The target was a Pseudomonas protein annotated as NPH3 domain-containing, and the sequence used may be just one domain of it. Its site comprised an acidic loop, the helices on either side, and a neighboring patch of strands with exposed hydrophobic side chains.

Target sequence: MIIPIQRLSPDTLQRLIEDFVSRDGTDNGDESTESQKVTRVRAELDAGSAVIYYDAEFSQCILAARDQVPPEMIRAWHEEQLS

The starting binder was an antibody Fv: VH: EVQLVESGGDLVKPGGSLKLSCAASRFYFSLYGMSWVRQTPDKRLEWVATIKSDGSKKYYPDSVKGRFTISRDNAKNTLYLQMSSLRSEDTAMYYCARIDSKSIGYWGQGTSVTVSS VL: DVVMTQTPLSLPVSLGDQASISCRSSQSLVDSDGNNYLHWYLQKPGQSPKVLMYKASNRFSGVSDRFSGSGSGTDFTLKISRVEAEDLGVYFCSQTYHSPLTFGAGTKLELK

In silico complex, binder last:
């Protein structure tokens, strides 16, 4: 189930974003700061190119790129928006 | 709970090649960067390679650069380490690991590689 | 390469003791945002390493609050408030700020 970001507390949302930017690599050197990465992810969430969904199999909220989410979950979220 | 299972460790001669595999389960593999870390017989830990979640970037220390290649197949939830031109100093327990919080977070149980003439 | 120096290399304790393990890096591990890319791991006998602490002072999920981390820049400390049998093993520090990623040599926490 995709979770609208407005339903999350600011602290919960911030934690999910920080987890997302810190799980892809241990990059050092010339890459963007962690704060810059967080800012970009917030913009992606606002634009809908990233989403947060609840995964019942692992009992957790996951921030992911929209194209990494199962199509059925995207379709169900879209249908709920139209009702 | 995260599960990482390494395989493919063996006894090989210097100059030989070996491919290690790591089967990942119980998490969304394609969302995480992954690493290989080895523990030598003297119990020291040495980073071997890191790959980003989409495979777009790979990183190596100079000790293995040009000889080892990290790769992943996100459709099969599998991480690989292709090793070539093996040396005696490559003898170690090789761990597959998931990146969490900019650290080497969850570790597998390891697979043993011995390079000996 | 950044050298990670742990002291002591062996730390004999009795159960219930406080324990303190030091890690010093040859270069600073703090970034412009104030994050310290220093992490702690425990390897129990016969097991693979497990992360305890990330970014110097943050406990990884499921880690007891008996563990605390402190320090910044080049000098870092892991403390155990009351040692239990499950805490015995080898503690490693690592850094992920500079390439290559490097580990300390380990501190063996063992019974007297």
């Amino acid at each position: 189930m995709i979770i609208p970001i407005q339903r999350l507390s600011p602290d919960t949302l911030q934690r999910l974003i920080e987890d997302f930017v810190s799980r892809d690599g241990t990059d050092n050197g010339d890459e963007s700061t962690e704060s810059q990465k967080v800012t970009r992810v917030r913009a992606e969430l606002d634009a809908g190119s990233a989403v947060i969904y609840y995964d019942a199999e692992f009992s957790q909220c996951i921030l992911a790129a929209r194209d990494q989410v199962p199509p059925e979950m995207i379709r169900a979220w879209h249908e709920e928006q139209l009702s | 709970e995260v599960q990482l299972v390494e395989s493919g460790g063996d006894l090989v001669k210097p100059g030989g090649s070996l491919k290690l595999s790591c089967a990942a389960s119980r998490f969304y593999f394609s969302l995480y960067g992954m690493s290989w870390v080895r523990q030598t017989p003297d119990k020291r830990l040495e980073w071997v390679a890191t790959i980003k979640s989409d495979g777009s970037k790979k990183y190596y220390p100079d000790s293995v650069k040009g000889r080892f290649t990290i790769s992943r197949d996100n459709a099969k939830n599998t991480l690989y380490l292709q090793m070539s031109s093996l040396r005696s100093e490559d003898t170690a327990m090789y761990y597959c690991a998931r990146i969490d919080s900019k650290s080497i977070g969850y570790w597998g149980q390891g697979t043993s590689v011995t390079v000996s003439s | 390469d950044v050298v990670m120096t742990q002291t002591p290399l062996s730390l004999p304790v009795s159960l219930g003791d406080q324990a303190s393990i030091s890690c010093r890096s040859s270069q600073s591990l703090v970034d412009s945002d104030g994050n310290n890319y220093l992490h702690w791991y425990l390897q129990k006998p016969g097991q693979s390493p497990k992360v305890l602490m990330y970014k110097a002072s943050n406990r990884f999920s499921g880690v007891s609050d008996r563990f605390s981390g402190s320090g910044s820049g080049t000098d870092f400390t892991l403390k155990i408030s009351r040692v239990e049998a499950e805490d015995l093993g080898v503690y490693f520090c690592s850094q992920t700020y500079h390439s290559p990623l490097t580990f300390g040599a380990g501190t063996k926490l063992e019974l007297k």

Heavy- and light-chain residues carry the prefixes H: and L:, target residues carry none, and numbering runs sequentially along each chain. All structures and outcomes here came from a computational model, so they are plausible predictions that no experiment has checked.

At the start, the heavy-chain CDRs gathered around the target's Ser22 to Thr26, with CDR-H1 extending onto the strands. The light chain met Thr26, Glu34 and Ser35. Each mutant was built on and compared with the template, the best design up to that point.

Changing H:lysine 52 to asparagine, in CDR-H2, was predicted to weaken binding. The lysine had lain against Asp24 and formed a salt bridge with it, whereas the mutant could not be placed reliably on the target. A short, neutral amide probably could not replace that charge pair.

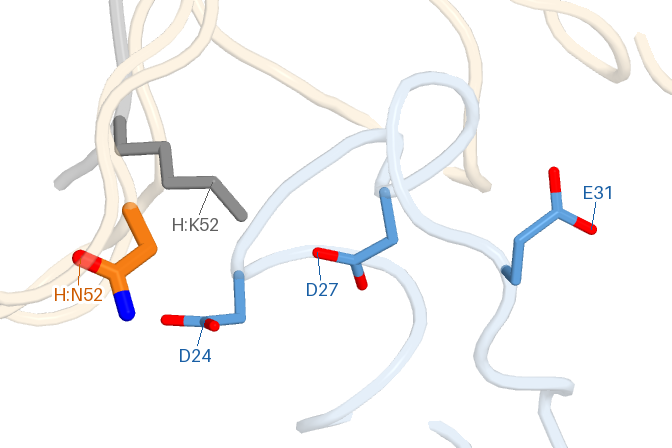
H:lysine 52 to asparagine near Asp24 and Asp27, with the old side chain in gray, the new one in orange and target residues in blue. Only one of the repeated predictions is pictured each time, with dashes for its possible hydrogen bonds; the text follows the consensus of the predictions, so the two can differ.

The combination of H:glycine 33 to glutamine, H:serine 103 to alanine and L:tyrosine 97 to arginine was disfavored by the calculation. H:Gly33, in CDR-H1, had shared a main-chain hydrogen bond with Arg23, while the other two, both in CDR3 loops, had little or no target contact. No dependable complex emerged to show which substitution was responsible.

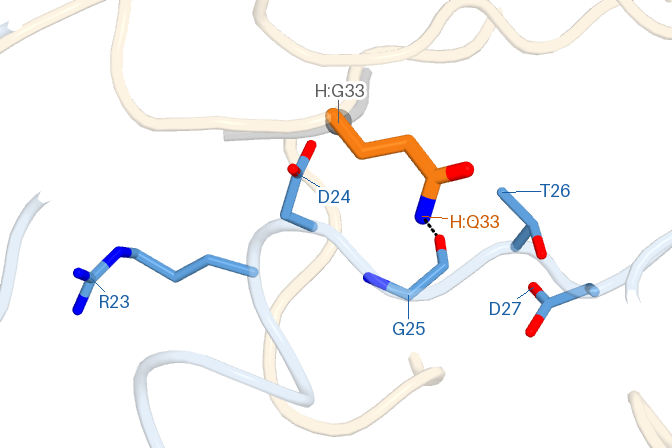
H:glycine 33 to glutamine beside the target stretch from Arg23 to Asp27.

On its own, H:glycine 33 to threonine was predicted to be harmful, and the binding mode was again uncertain. With the backbone close enough to bond to Arg23, there may have been no room for a side chain.

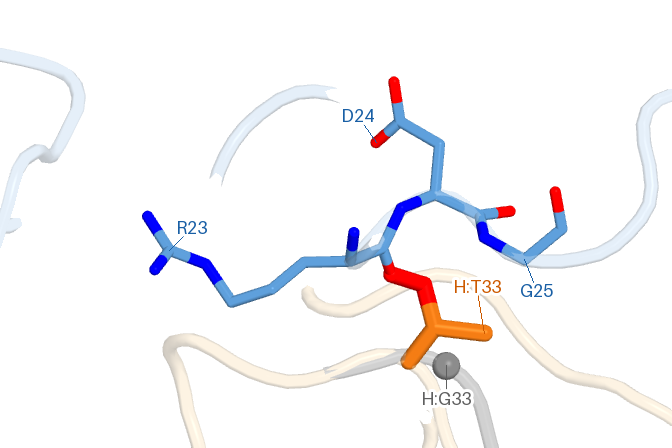
H:glycine 33 to threonine with Arg23, Asp24 and Gly25.

A mutant carrying H:phenylalanine 27 to tyrosine, H:glycine 33 to asparagine and L:aspartate 33 to glutamate was predicted to diminish binding. H:Phe27 had only grazed Phe58, and L:Asp33, in CDR-L1, had hydrogen-bonded to Ser35. The new contacts could not be established. Losing the glycine was a plausible cause, though the other substitutions may have contributed.

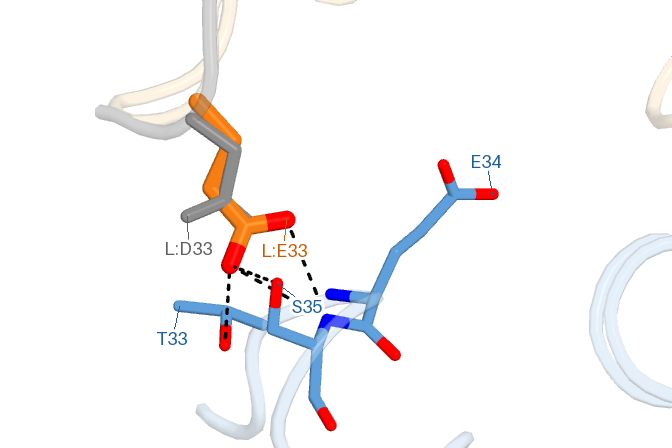
L:aspartate 33 to glutamate with the target's Thr33, Glu34 and Ser35.

H:tyrosine 59 to proline was predicted to be tolerated, with no clear gain or loss. Neither residue held a consistent target contact from this CDR-H2 position, although L:Asp33 lost its bond to the Ser35 side chain. The starting design remained the template.

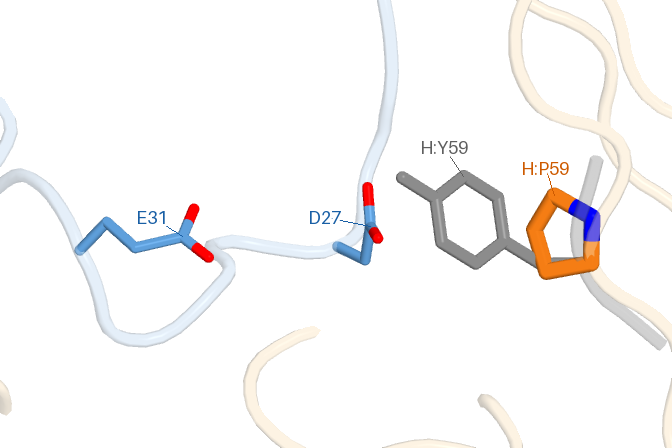
H:tyrosine 59 to proline, shown with Asp27 and Glu31.

Together, H:leucine 31 to tyrosine and H:serine 101 to lysine were predicted to strengthen binding greatly. In CDR-H1, the tyrosine preserved the leucine's contacts with Arg23, Ala64 and Gln68, reached Ile62, and added hydrogen bonds to Tyr53 and the Gln68 backbone. In CDR-H3, the lysine kept the main-chain bond to Ser22 and gained a salt bridge with Asp19. Both the larger ring and the complementary charge could have helped, and the pair was carried into the new template.

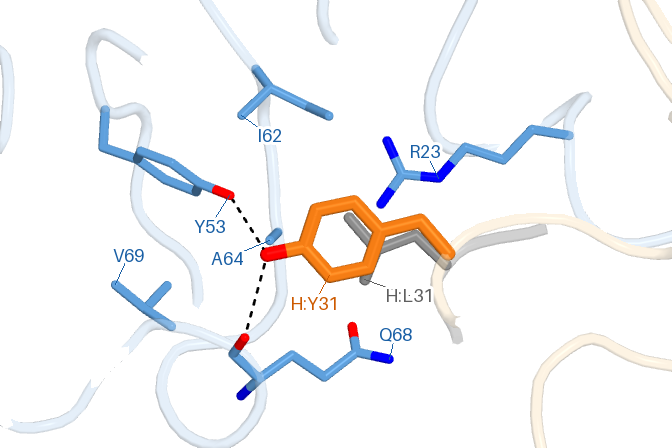
H:leucine 31 to tyrosine among Arg23, Tyr53, Ile62, Ala64 and Gln68.

Introducing H:arginine 26 to tryptophan, H:isoleucine 99 to glutamate and H:aspartate 100 to tyrosine was predicted to be severely damaging. H:Ile99 had rested on Arg23 and Gly25, while H:Arg26 and H:Asp100 had merely brushed Phe58 and Ser22, respectively. The model found no convincing arrangement. Trading a hydrophobic CDR-H3 contact for a carboxylate near the acidic loop may have been costly, as may the added aromatic bulk.

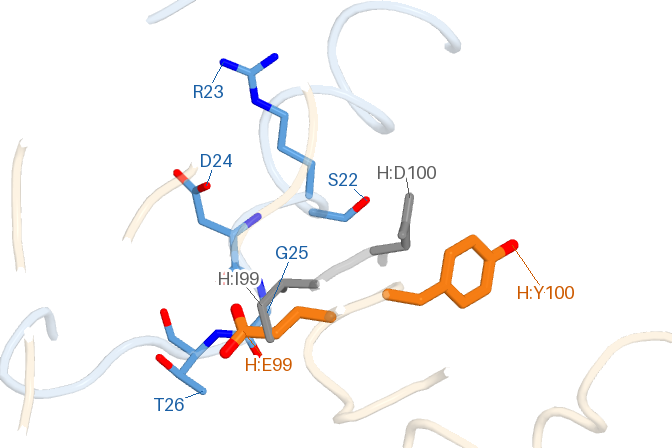
H:isoleucine 99 to glutamate and H:aspartate 100 to tyrosine along Ser22 to Thr26.

In CDR-L3, L:threonine 96 to arginine with L:tyrosine 97 to arginine was disfavored by the calculation. L:Arg96 lay against Thr26 as the threonine had, and L:Arg97 gave up the tyrosine's faint contact with Asn28. Elsewhere, L:Leu101 left Thr26 and L:Asp33 gained a hydrogen bond to the target's Thr33. Neither arginine found a salt bridge, suggesting that positive charge without a partner offered little.

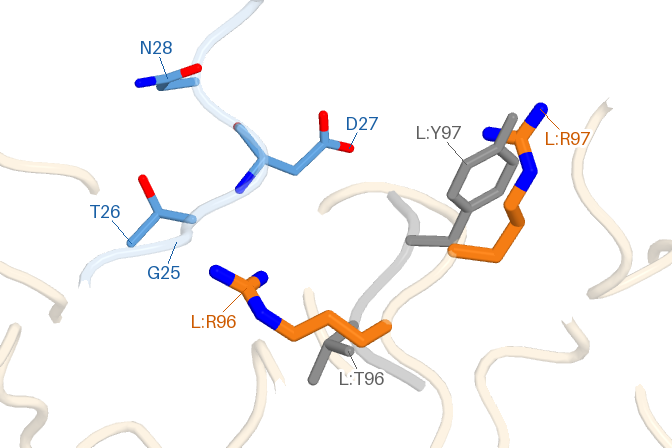
L:threonine 96 to arginine and L:tyrosine 97 to arginine beside Gly25 to Asn28.

H:tyrosine 28 to lysine, H:serine 53 to arginine and L:tyrosine 37 to arginine were jointly predicted to boost binding. H:Lys28 replaced a hydrogen bond to Asp55 with a salt bridge and lay along Phe58 and Ile62. Where the serine had hydrogen-bonded to Asp24, H:Arg53 formed a salt bridge and also reached Phe20, leaning on it and bonding to its backbone. L:Arg37 exchanged the tyrosine's bond to Glu34 for one to the Thr26 backbone.

Meanwhile, H:Tyr31 shifted toward Phe20 and Leu63, giving up its Ala64 contact and its hydrogen bonds to Arg23 and Tyr53. Better charge pairing was a reasonable explanation for the gain, but no substitution could be credited alone. All three entered the template.

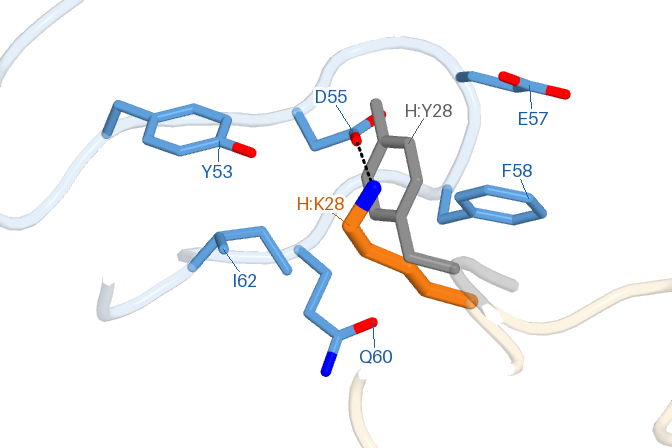
H:tyrosine 28 to lysine near Asp55, Phe58 and Ile62.

Trimming L:threonine 96 to alanine was predicted to be advantageous. The threonine had sat against Thr26 and bonded through its backbone to Asn28. Alanine only skimmed this loop, and L:His98 also lost its bond to Asn28, but H:Ile99 and H:Lys102 now closed onto Thr26. The smaller side chain may have let the loop settle against CDR-H3. This mutant became the template.

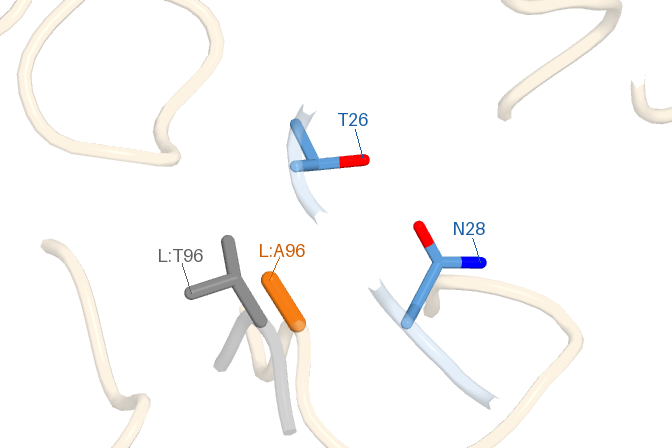
L:threonine 96 to alanine with Thr26 and Asn28.

Combining H:glycine 33 to tyrosine, L:aspartate 33 to alanine and L:leucine 101 to phenylalanine was predicted to weaken binding sharply. The original residues had supplied the main-chain bond to Arg23, hydrogen bonds to Glu34 and Ser35, and packing against Thr26, respectively. Without a trustworthy structure the cause stayed open, although crowding at the glycine position would fit the earlier mutants.

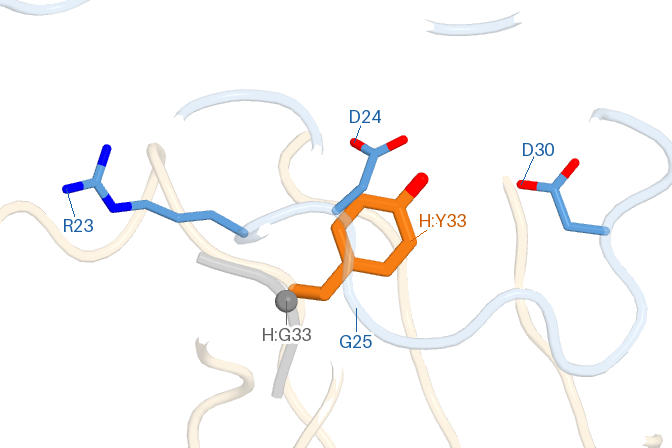
H:glycine 33 to tyrosine near Arg23, Asp24, Gly25 and Asp30.

The mutant with H:arginine 53 to phenylalanine, L:proline 100 to glutamate and L:leucine 101 to valine was strongly disfavored by the calculation. The phenylalanine still touched Phe20 and Asp24 but could supply neither the salt bridge nor the bond to the Phe20 backbone. L:Glu100 lost the proline's glancing contact with Asn28, and the shorter L:Val101 scarcely reached Thr26. H:Ile99 also left Thr26, and a salt bridge that H:Asp100 made with Arg23 in the template broke. New contacts, including one pairing H:Lys102 with Asp24, apparently did not compensate.

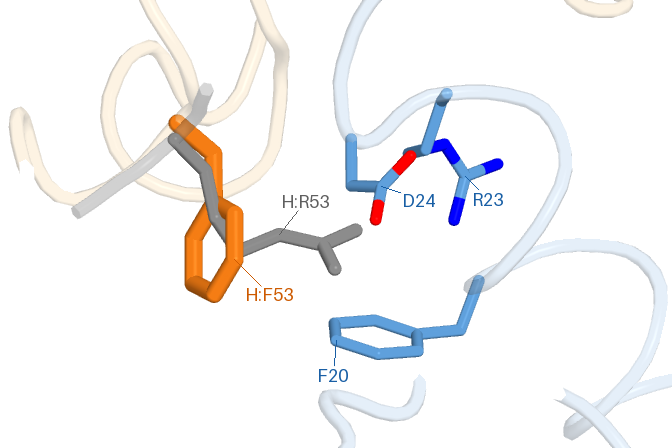
H:arginine 53 to phenylalanine with Phe20, Arg23 and Asp24.

H:tyrosine 31 to leucine, H:arginine 53 to lysine and L:aspartate 33 to asparagine were together predicted to diminish binding greatly. Of the tyrosine's broad footprint, leucine retained only Ile62. The lysine stayed against Phe20 and Asp24 but lacked the arginine's salt bridge and its bond to Phe20, hinting that the guanidinium's reach and shape mattered beyond charge. L:Asn33 lost the hydrogen bonds to Glu34 and Ser35. CDR-L3 gained some contact with the target loop as CDR-H3 loosened, and the losses were too widespread to assign to one substitution.

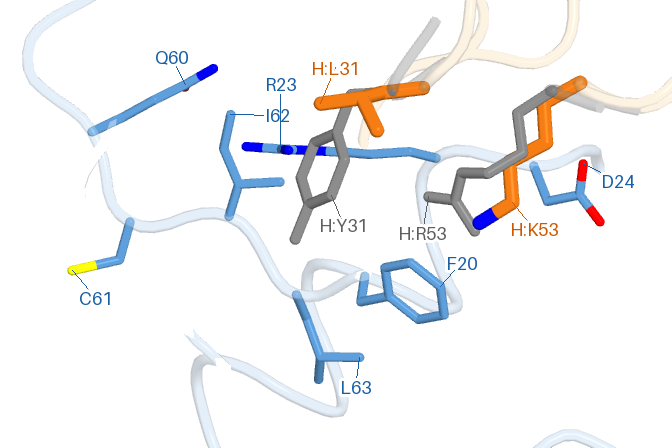
H:tyrosine 31 to leucine and H:arginine 53 to lysine near Phe20, Arg23, Asp24, Ile62 and Leu63.

The charge reversal H:lysine 52 to glutamate was predicted to be harmful. In this template the lysine paired with both Asp24 and Asp30. Glutamate remained against Asp24, putting like charges side by side. Taken with the asparagine mutant, this pointed to a need for positive charge here.

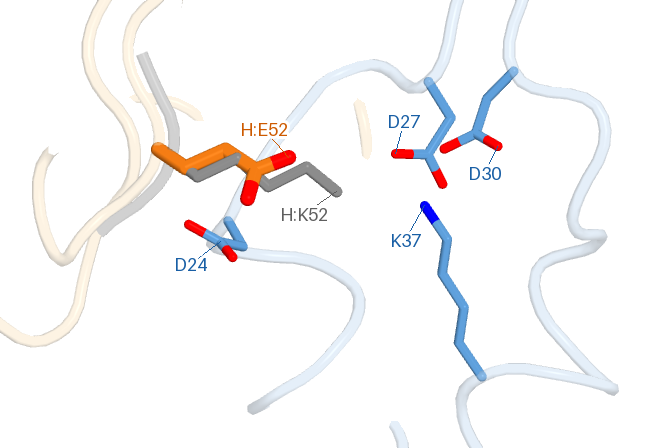
H:lysine 52 to glutamate with Asp24, Asp27, Asp30 and Lys37.

Making H:tyrosine 31 to asparagine, H:aspartate 100 to asparagine and L:alanine 96 to valine together was predicted to weaken binding. H:Asn31 hydrogen-bonded to Arg23 and the Leu63 backbone but lacked the ring's packing, and neutral H:Asn100 lost the salt bridge to Arg23. L:Val96 pressed on Thr26 while H:Ile99 withdrew from it, consistent with the two positions competing for that residue. The template stayed as it was.

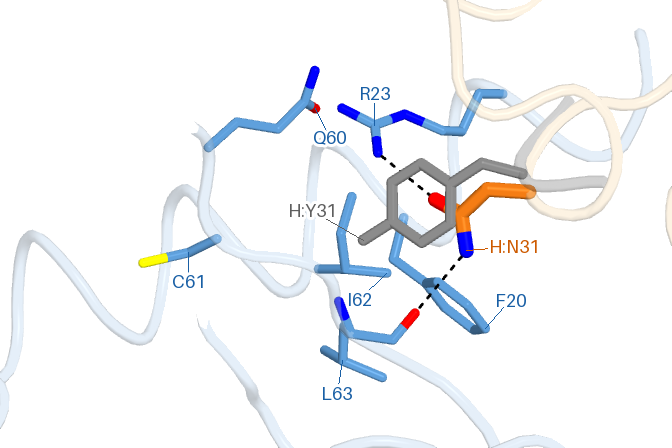
H:tyrosine 31 to asparagine among Phe20, Arg23, Ile62 and Leu63.

The best design overall was therefore the template carrying H:Lys28, H:Tyr31, H:Arg53, H:Lys101, L:Arg37 and L:Ala96. The calculation favored it over the starting antibody by a wide margin, and its interface was modelled with confidence.

Final sequence: VH: EVQLVESGGDLVKPGGSLKLSCAASRFKFSYYGMSWVRQTPDKRLEWVATIKRDGSKKYYPDSVKGRFTISRDNAKNTLYLQMSSLRSEDTAMYYCARIDKKSIGYWGQGTSVTVSS VL: DVVMTQTPLSLPVSLGDQASISCRSSQSLVDSDGNNRLHWYLQKPGQSPKVLMYKASNRFSGVSDRFSGSGSGTDFTLKISRVEAEDLGVYFCSQAYHSPLTFGAGTKLELK

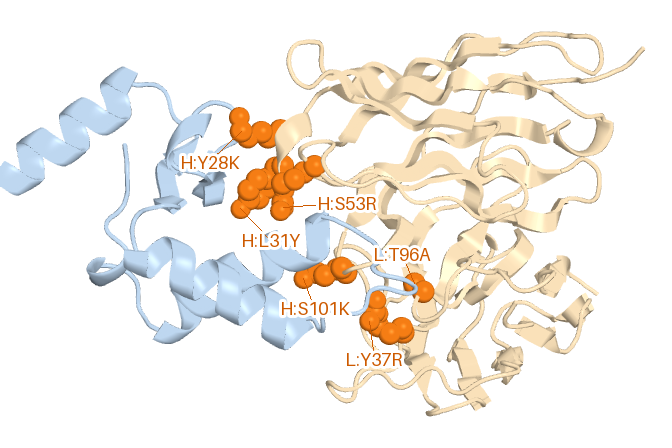
The whole final complex, with the target in pale blue, the binder in pale orange and the side chains that differ from the start as orange spheres.

For this target, the predictions favored basic side chains aimed at particular carboxylates: H:Lys52 at Asp24 and Asp30, H:Arg53 at Asp24, H:Lys28 at Asp55 and H:Lys101 at Asp19. Of these, only H:Lys52 was tested alone. H:Lys102 and L:Lys55 extended the pattern to Asp27 and Glu34, and L:Arg37 held the loop's backbone. Acidic residues had a place where they found partners, as H:Asp100 did with Arg23 and L:Asp33 with Ser35.

The favored designs also had an aromatic H:Tyr31 across Phe20, Arg23, Ile62 and Leu63, aliphatic H:Ile99 and L:Leu101 against Thr26, and small residues at H:Gly33 and L:Ala96. The predictions argued against enlarging those small residues, neutralizing or reversing H:Lys52, and, less directly, shrinking H:Tyr31, replacing H:Arg53 or adding charges with nothing to pair with.